Interviewer: The target is the UPF0122 protein BM613_09180 from Sulfoacidibacillus: MNAPWNTLETHLLFDYYGALLTERQQKVLAMRLFDDLSLTEVAQELEITRQAVHDLFHRTVEQLKDYEQKLGLIAADRRRKKILDELIERLRKEFSVTEEILEALRDVMQG

The starting nanobody, numbered sequentially along its chain, is: QVQLQESGGGLVQAGGSLRLSCAASGNILRFYAMGWYRQAPGKEREFVAAISYGGNTAYADSVKGRFTISRDNAKNTVYLQMNSLKPEDTAVYYCASLGRGYWGQGTQVTVSS

Designer: All structures and outcomes here are unverified predictions from a model, not measurements.

Interviewer: The first variant combines A33L in CDR1 with G99R and G101P in CDR3. Ala33 rests against the target's Leu73; neither glycine makes a steady contact. Does this help or hurt?

Designer: It is predicted to help, and all three edits carry forward. Leu33 reaches the target's Leu71 as well as Leu73, while Arg99 forms a salt bridge with its Asp15 and lies against Tyr16. Pro101 makes no steady contact. No single edit can take the credit.

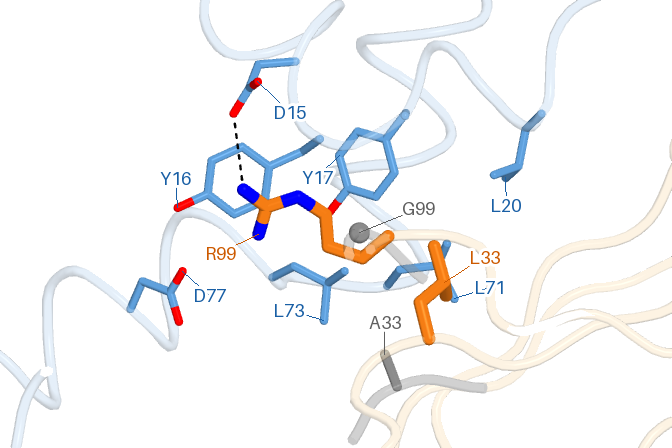
A33L and G99R near the target's Asp15, Tyr16, Leu71 and Leu73, with old side chains gray, new ones orange and target residues blue. In every panel, a dashed line is a polar contact in that particular model; only those that persist from model to model count as bonds in the text.

Interviewer: R99K replaces the arginine touching the target's Asp15 and Tyr16. How well does it bind?

Designer: Probably about as well, so Arg99 stays. Lysine pairs with the target's Asp77 instead, suggesting that either positive side chain can find an acidic partner here.

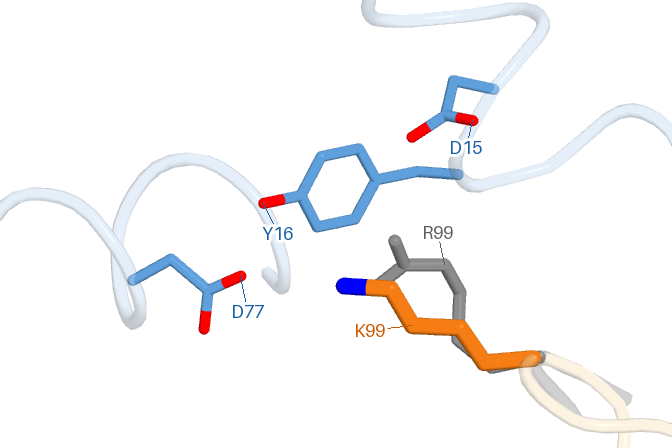
R99K with the target's Asp15, Tyr16 and Asp77.

Interviewer: In CDR2, Thr57 grazes the target's Lys70 and Leu71. True or false: T57E favors binding.

Designer: False; predicted binding is unaffected, and Thr57 stays. Glutamate is just as peripheral, forming no salt bridge with Lys70.

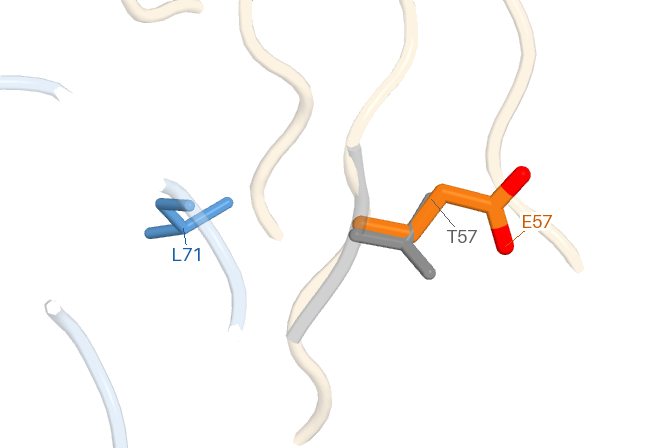
T57E with the target's Leu71.

Interviewer: S52R replaces a CDR2 serine brushing the target's Leu71 and Leu73, and L98Y a CDR3 leucine against its Leu20. Does the binder hold on differently?

Designer: Yes, it is predicted to lose much of its hold, so both are dropped. The model cannot place it reliably. Either larger, more polar side chain might fit poorly among those leucines.

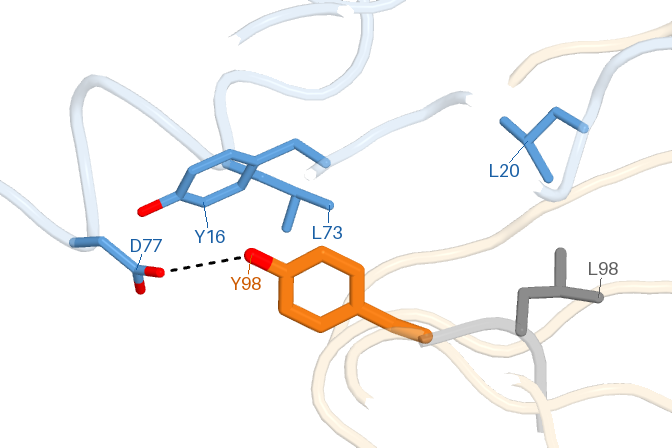
L98Y with the target's Tyr16, Leu20, Leu73 and Asp77.

Interviewer: Take N56W with A58Y in CDR2. Asn56 touches the target's Leu71 and hydrogen-bonds to its backbone; Ala58 sits against Tyr67, Lys70 and Leu71. Help or harm?

Designer: Considerable predicted harm, with no dependable docking, so neither is kept. Two big rings may crowd a close-fitting surface, and Asn56's hydrogen bond is probably lost.

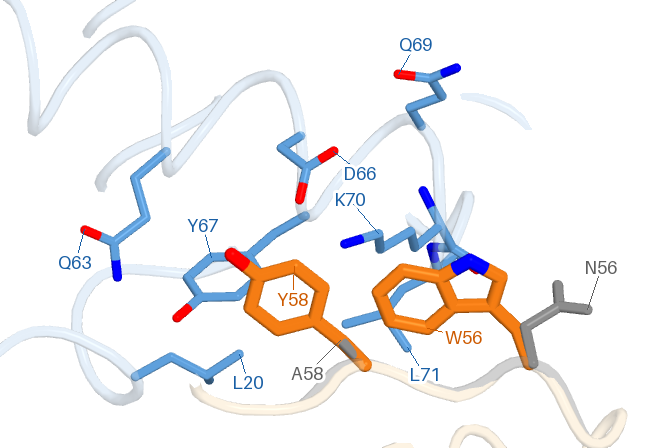
N56W and A58Y, laid onto the earlier design's pose, near the target's Tyr67, Lys70 and Leu71.

Interviewer: T57Q revisits the threonine skimming the target's Lys70 and Leu71. How is binding afterward?

Designer: Probably much the same, and Thr57 remains. Glutamine also only skims them, so this position seems to contribute little.

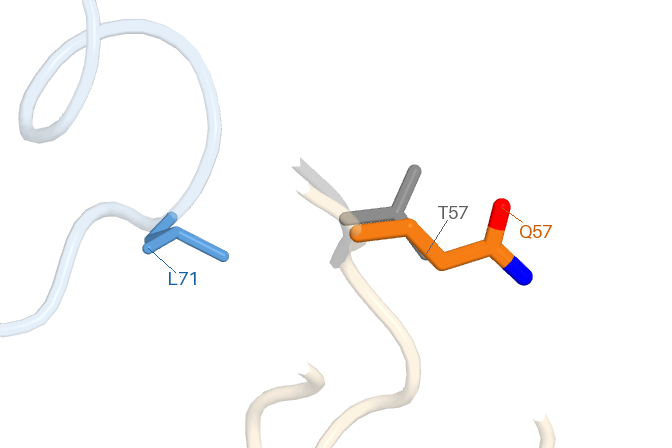
T57Q with the target's Leu71.

Interviewer: A58G removes the methyl group nestled against the target's Tyr67, Lys70 and Leu71. True or false: that favors binding.

Designer: False; it is predicted to disfavor binding strongly, leaving no trustworthy pose. Ala58 stays. Its methyl may fill a small hollow, or glycine may loosen the strand.

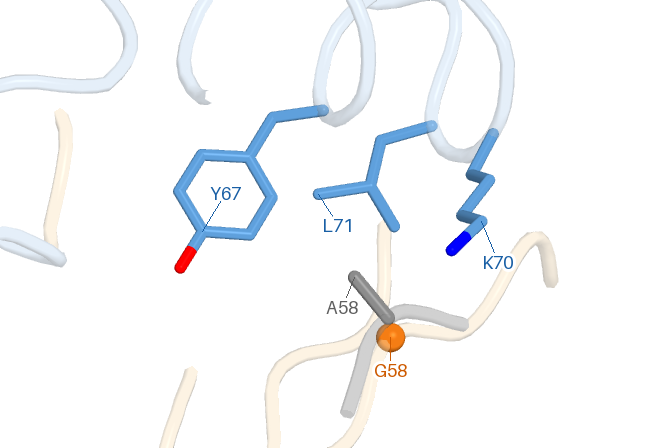
A58G with the target's Tyr67, Lys70 and Leu71.

Interviewer: Consider L33R, L98V and R99Y. On the target, Leu33 touches Leu71 and Leu73, Leu98 touches Leu20, and Arg99 meets Asp15 and Tyr16. Does the grip change?

Designer: Yes, the expected grip is far weaker, with no convincing arrangement, and the set is discarded. Putting a charge among leucines and giving up a salt bridge are both plausible causes.

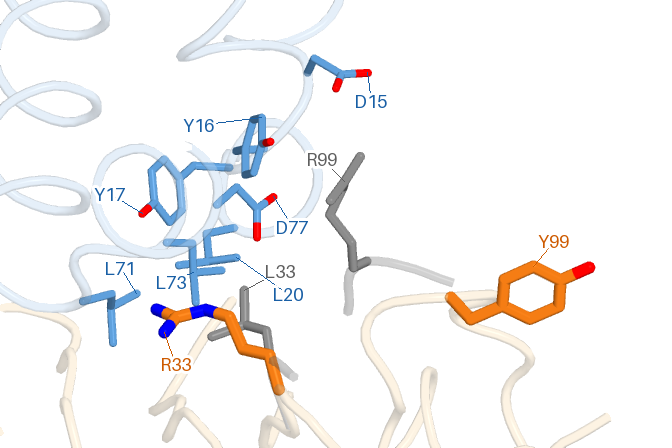
L33R and R99Y, laid onto the earlier design's pose, near the target's Asp15, Tyr16, Leu71 and Leu73.

Interviewer: What about Y32F, L33F and L98F? Tyr32, in CDR1, brushes the target's Leu73 and Arg80; the two leucines meet its Leu20, Leu71 and Leu73. Do they help?

Designer: They are predicted to hurt and are left behind. Phe32 has no steady contact, Phe33 adds the target's Leu20, and Phe98 still touches it. The rings suit a greasy patch chemically, but may be too bulky.

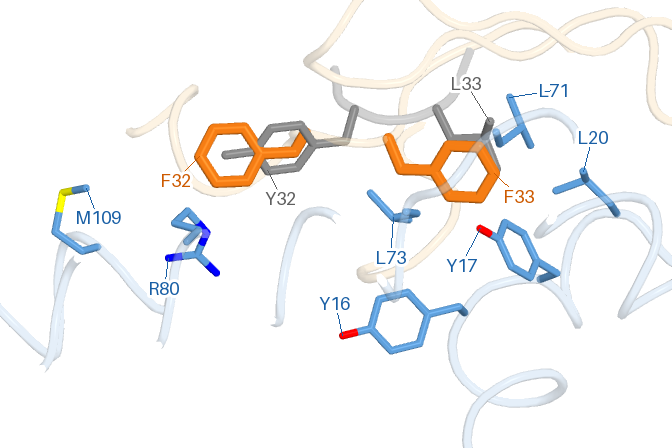
L33F and Y32F near the target's Leu20, Leu71, Leu73 and Arg80.

Interviewer: L33G removes the side chain lying on the target's Leu71 and Leu73. How well does that bind?

Designer: Probably far better, making it the best design so far. Gly33 hardly reaches Leu73, but the pose shifts. The binder's Ala50 and Ser52 settle against the target's Leu71, and its Glu44 hydrogen-bonds to the backbone of the target's Glu23. In exchange, Tyr37 loses a hydrogen bond to the target's Ala19 backbone, and Ala58 leaves the target's Tyr67. Removing bulk seems to allow better seating, so the first variant may have gained despite its leucine.

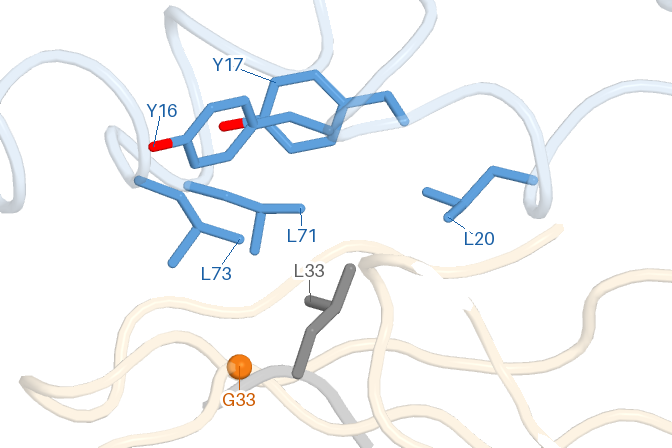
L33G with the target's Leu20, Leu71 and Leu73.

Interviewer: I51R, Y53L and T57K all alter CDR2. Ile51 and Thr57 graze the target's Leu71, Thr57 also Lys70. Tyr53 lies against its Leu73, Ala76 and Asp77, hydrogen-bonding to the last. True or false: these favor binding.

Designer: False; computed binding is much poorer, with no reliable placement, and none is kept. Position 51 usually points into a nanobody's core, where arginine could be disruptive, though the cause isn't isolated.

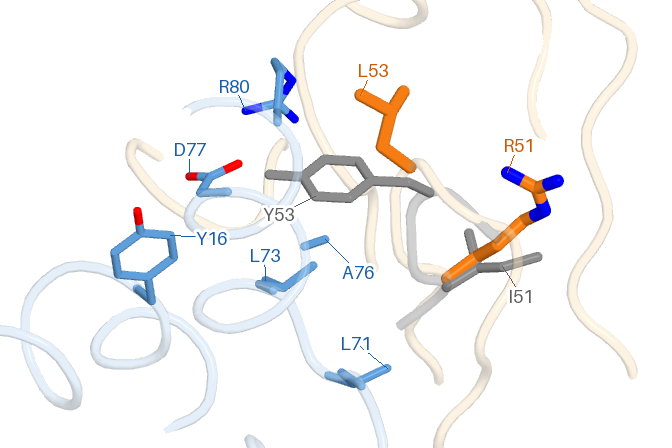
Y53L and I51R near the target's Leu71, Leu73, Ala76 and Asp77.

Interviewer: Now R30S, L98I and P101G. Arg30, in CDR1, has no steady partner. Leu98 touches the target's Leu20 and Leu73, and Pro101 now touches its Ala19. Is the hold different?

Designer: Yes, it is predicted to weaken, so the set is dropped. Ile98 trades the target's Leu20 for Tyr17, Gly101 leaves Ala19, and Ser30 stays out of contact. The binder's Phe31 and Tyr37 gain contacts, while its Tyr53 loses some. Giving up proline's rigidity may unsettle CDR3.

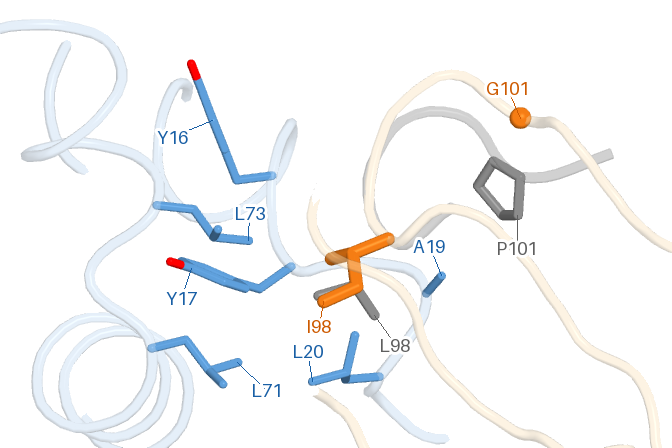
L98I and P101G near the target's Tyr17, Ala19, Leu20 and Leu73.

Interviewer: Suppose L98I comes with L29F instead. Leu98 meets the target's Leu20 and Leu73; Leu29, in CDR1, lacks steady contact. Help or hurt?

Designer: The pair is predicted to help, giving the best design so far. Ile98 keeps both leucines and adds the target's Tyr17; any effect of Phe29 appears indirect. The binder's Phe31 gains the target's Arg80 and its Tyr37 gains Leu20, while Tyr53 disengages. Isoleucine's branched shape may suit this patch, which points to R30S or P101G for the previous loss.

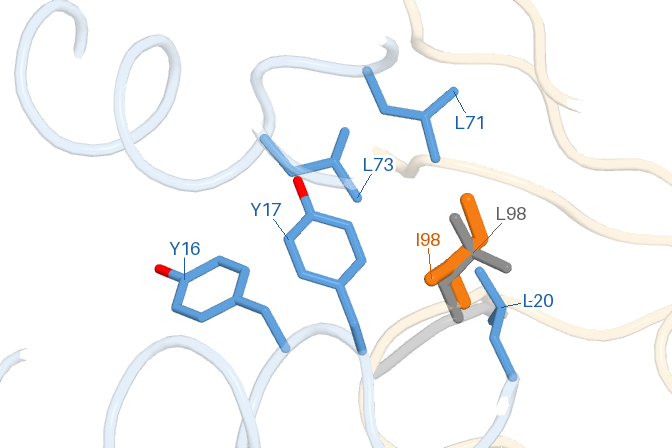
L98I with the target's Tyr17, Leu20 and Leu73.

Interviewer: G33E replaces the glycine just within reach of the target's Leu73. How does binding compare?

Designer: It is probably weaker, so Gly33 stays. Glu33 touches Leu73 and forms a salt bridge with the target's Arg80, but the contacts just gained by the binder's Phe31, Tyr37 and Ile98 disappear. The added bulk apparently costs more than the charge pair returns.

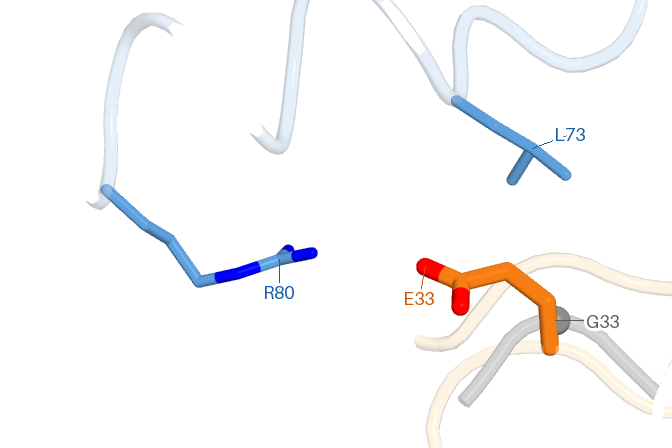
G33E with the target's Leu73 and Arg80.

Interviewer: Take Y53M, R99V and P101T. Tyr53 now lacks a steady partner. Arg99 bridges the target's Asp15 and Asp77 and hydrogen-bonds to Tyr16, and Pro101 touches its Ala19. True or false: these favor binding.

Designer: False; predicted binding falls sharply, and they are discarded. Met53 finds no partner, Thr101 keeps Ala19, and Val99 only rests on Tyr16. The binder's Arg100 also loses its salt bridge to Asp15. Losing those charge pairs is a likely cause.

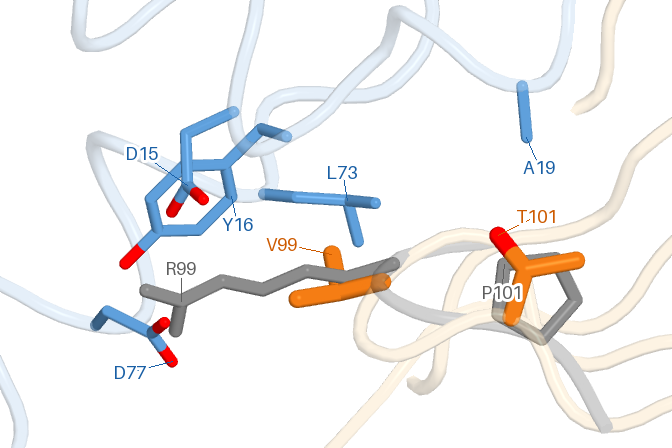
R99V and P101T near the target's Asp15, Tyr16, Ala19 and Asp77.

Interviewer: A50P changes a CDR2 alanine against the target's Leu71. Does it hold on differently?

Designer: Yes, less well in the model, so Ala50 stays. Proline adds the target's Leu20, but the binder's Ala58 comes away from Lys70 and Leu71. Proline lacks a backbone amide hydrogen and may distort the strand.

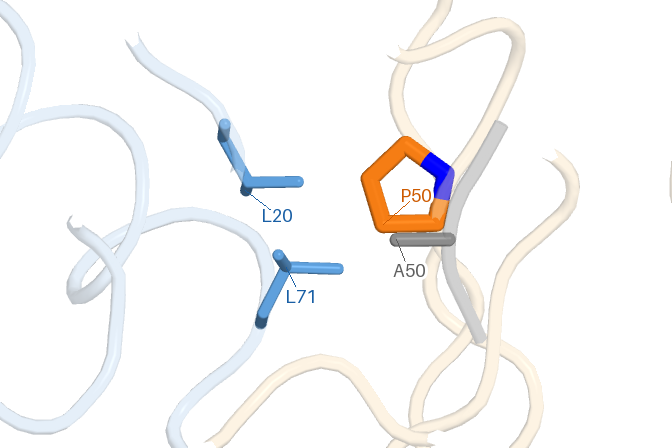
A50P with the target's Leu20 and Leu71.

Interviewer: I51T and P101L replace an isoleucine grazing the target's Leu71 and the proline on its Ala19. Do they help or hurt?

Designer: They are predicted to hurt badly, and neither is kept. Thr51 still grazes Leu71, but Leu101 leaves Ala19, and the binder's Arg100 loses the target's Asp15. Proline may hold CDR3 in shape, though it was never changed alone.

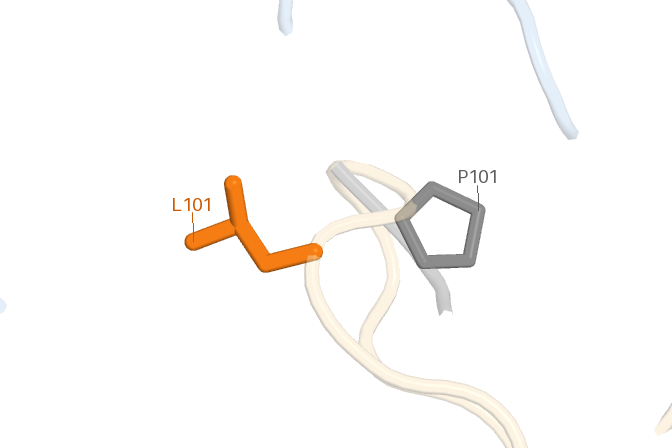
P101L, with the old binder laid onto the new pose and no target residue close enough to draw.

Interviewer: Which design is best overall?

Designer: The one carrying L29F, A33G, L98I, G99R and G101P, confidently placed and predicted to bind far better than the start: QVQLQESGGGLVQAGGSLRLSCAASGNIFRFYGMGWYRQAPGKEREFVAAISYGGNTAYADSVKGRFTISRDNAKNTVYLQMNSLKPEDTAVYYCASIRRPYWGQGTQVTVSS

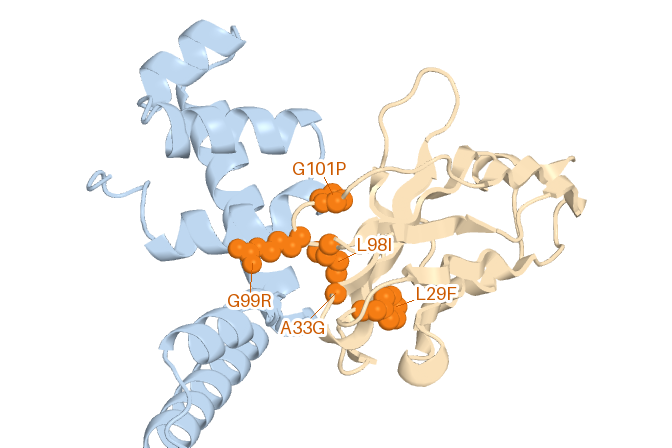
The final complex, with the target pale blue, the binder pale orange and side chains differing from the start as orange spheres.

Interviewer: What does this target want from a binder?

Designer: The predictions favor close, nonpolar cover of its Leu20, Leu71 and Leu73. The binder supplies that with Ile98, small alanines at 50 and 58, and framework Tyr37 and Phe47, while glycine at 33 seems to leave room for seating. At the edges, the binder's Phe31 meets the target's Arg80, and its Glu44 meets the Glu23 backbone.

They also favor positive charge at binder positions 99 and 100, facing the target's Asp15 and Asp77, followed by proline against its Ala19. Binder position 57 tolerates glutamate or glutamine. They argue against bulk at 33, proline at 50 and glycine at 58. Less certainly, since those edits came in groups, they disfavor aromatic rings at 58 or 98 and replacing Ile51 or Pro101.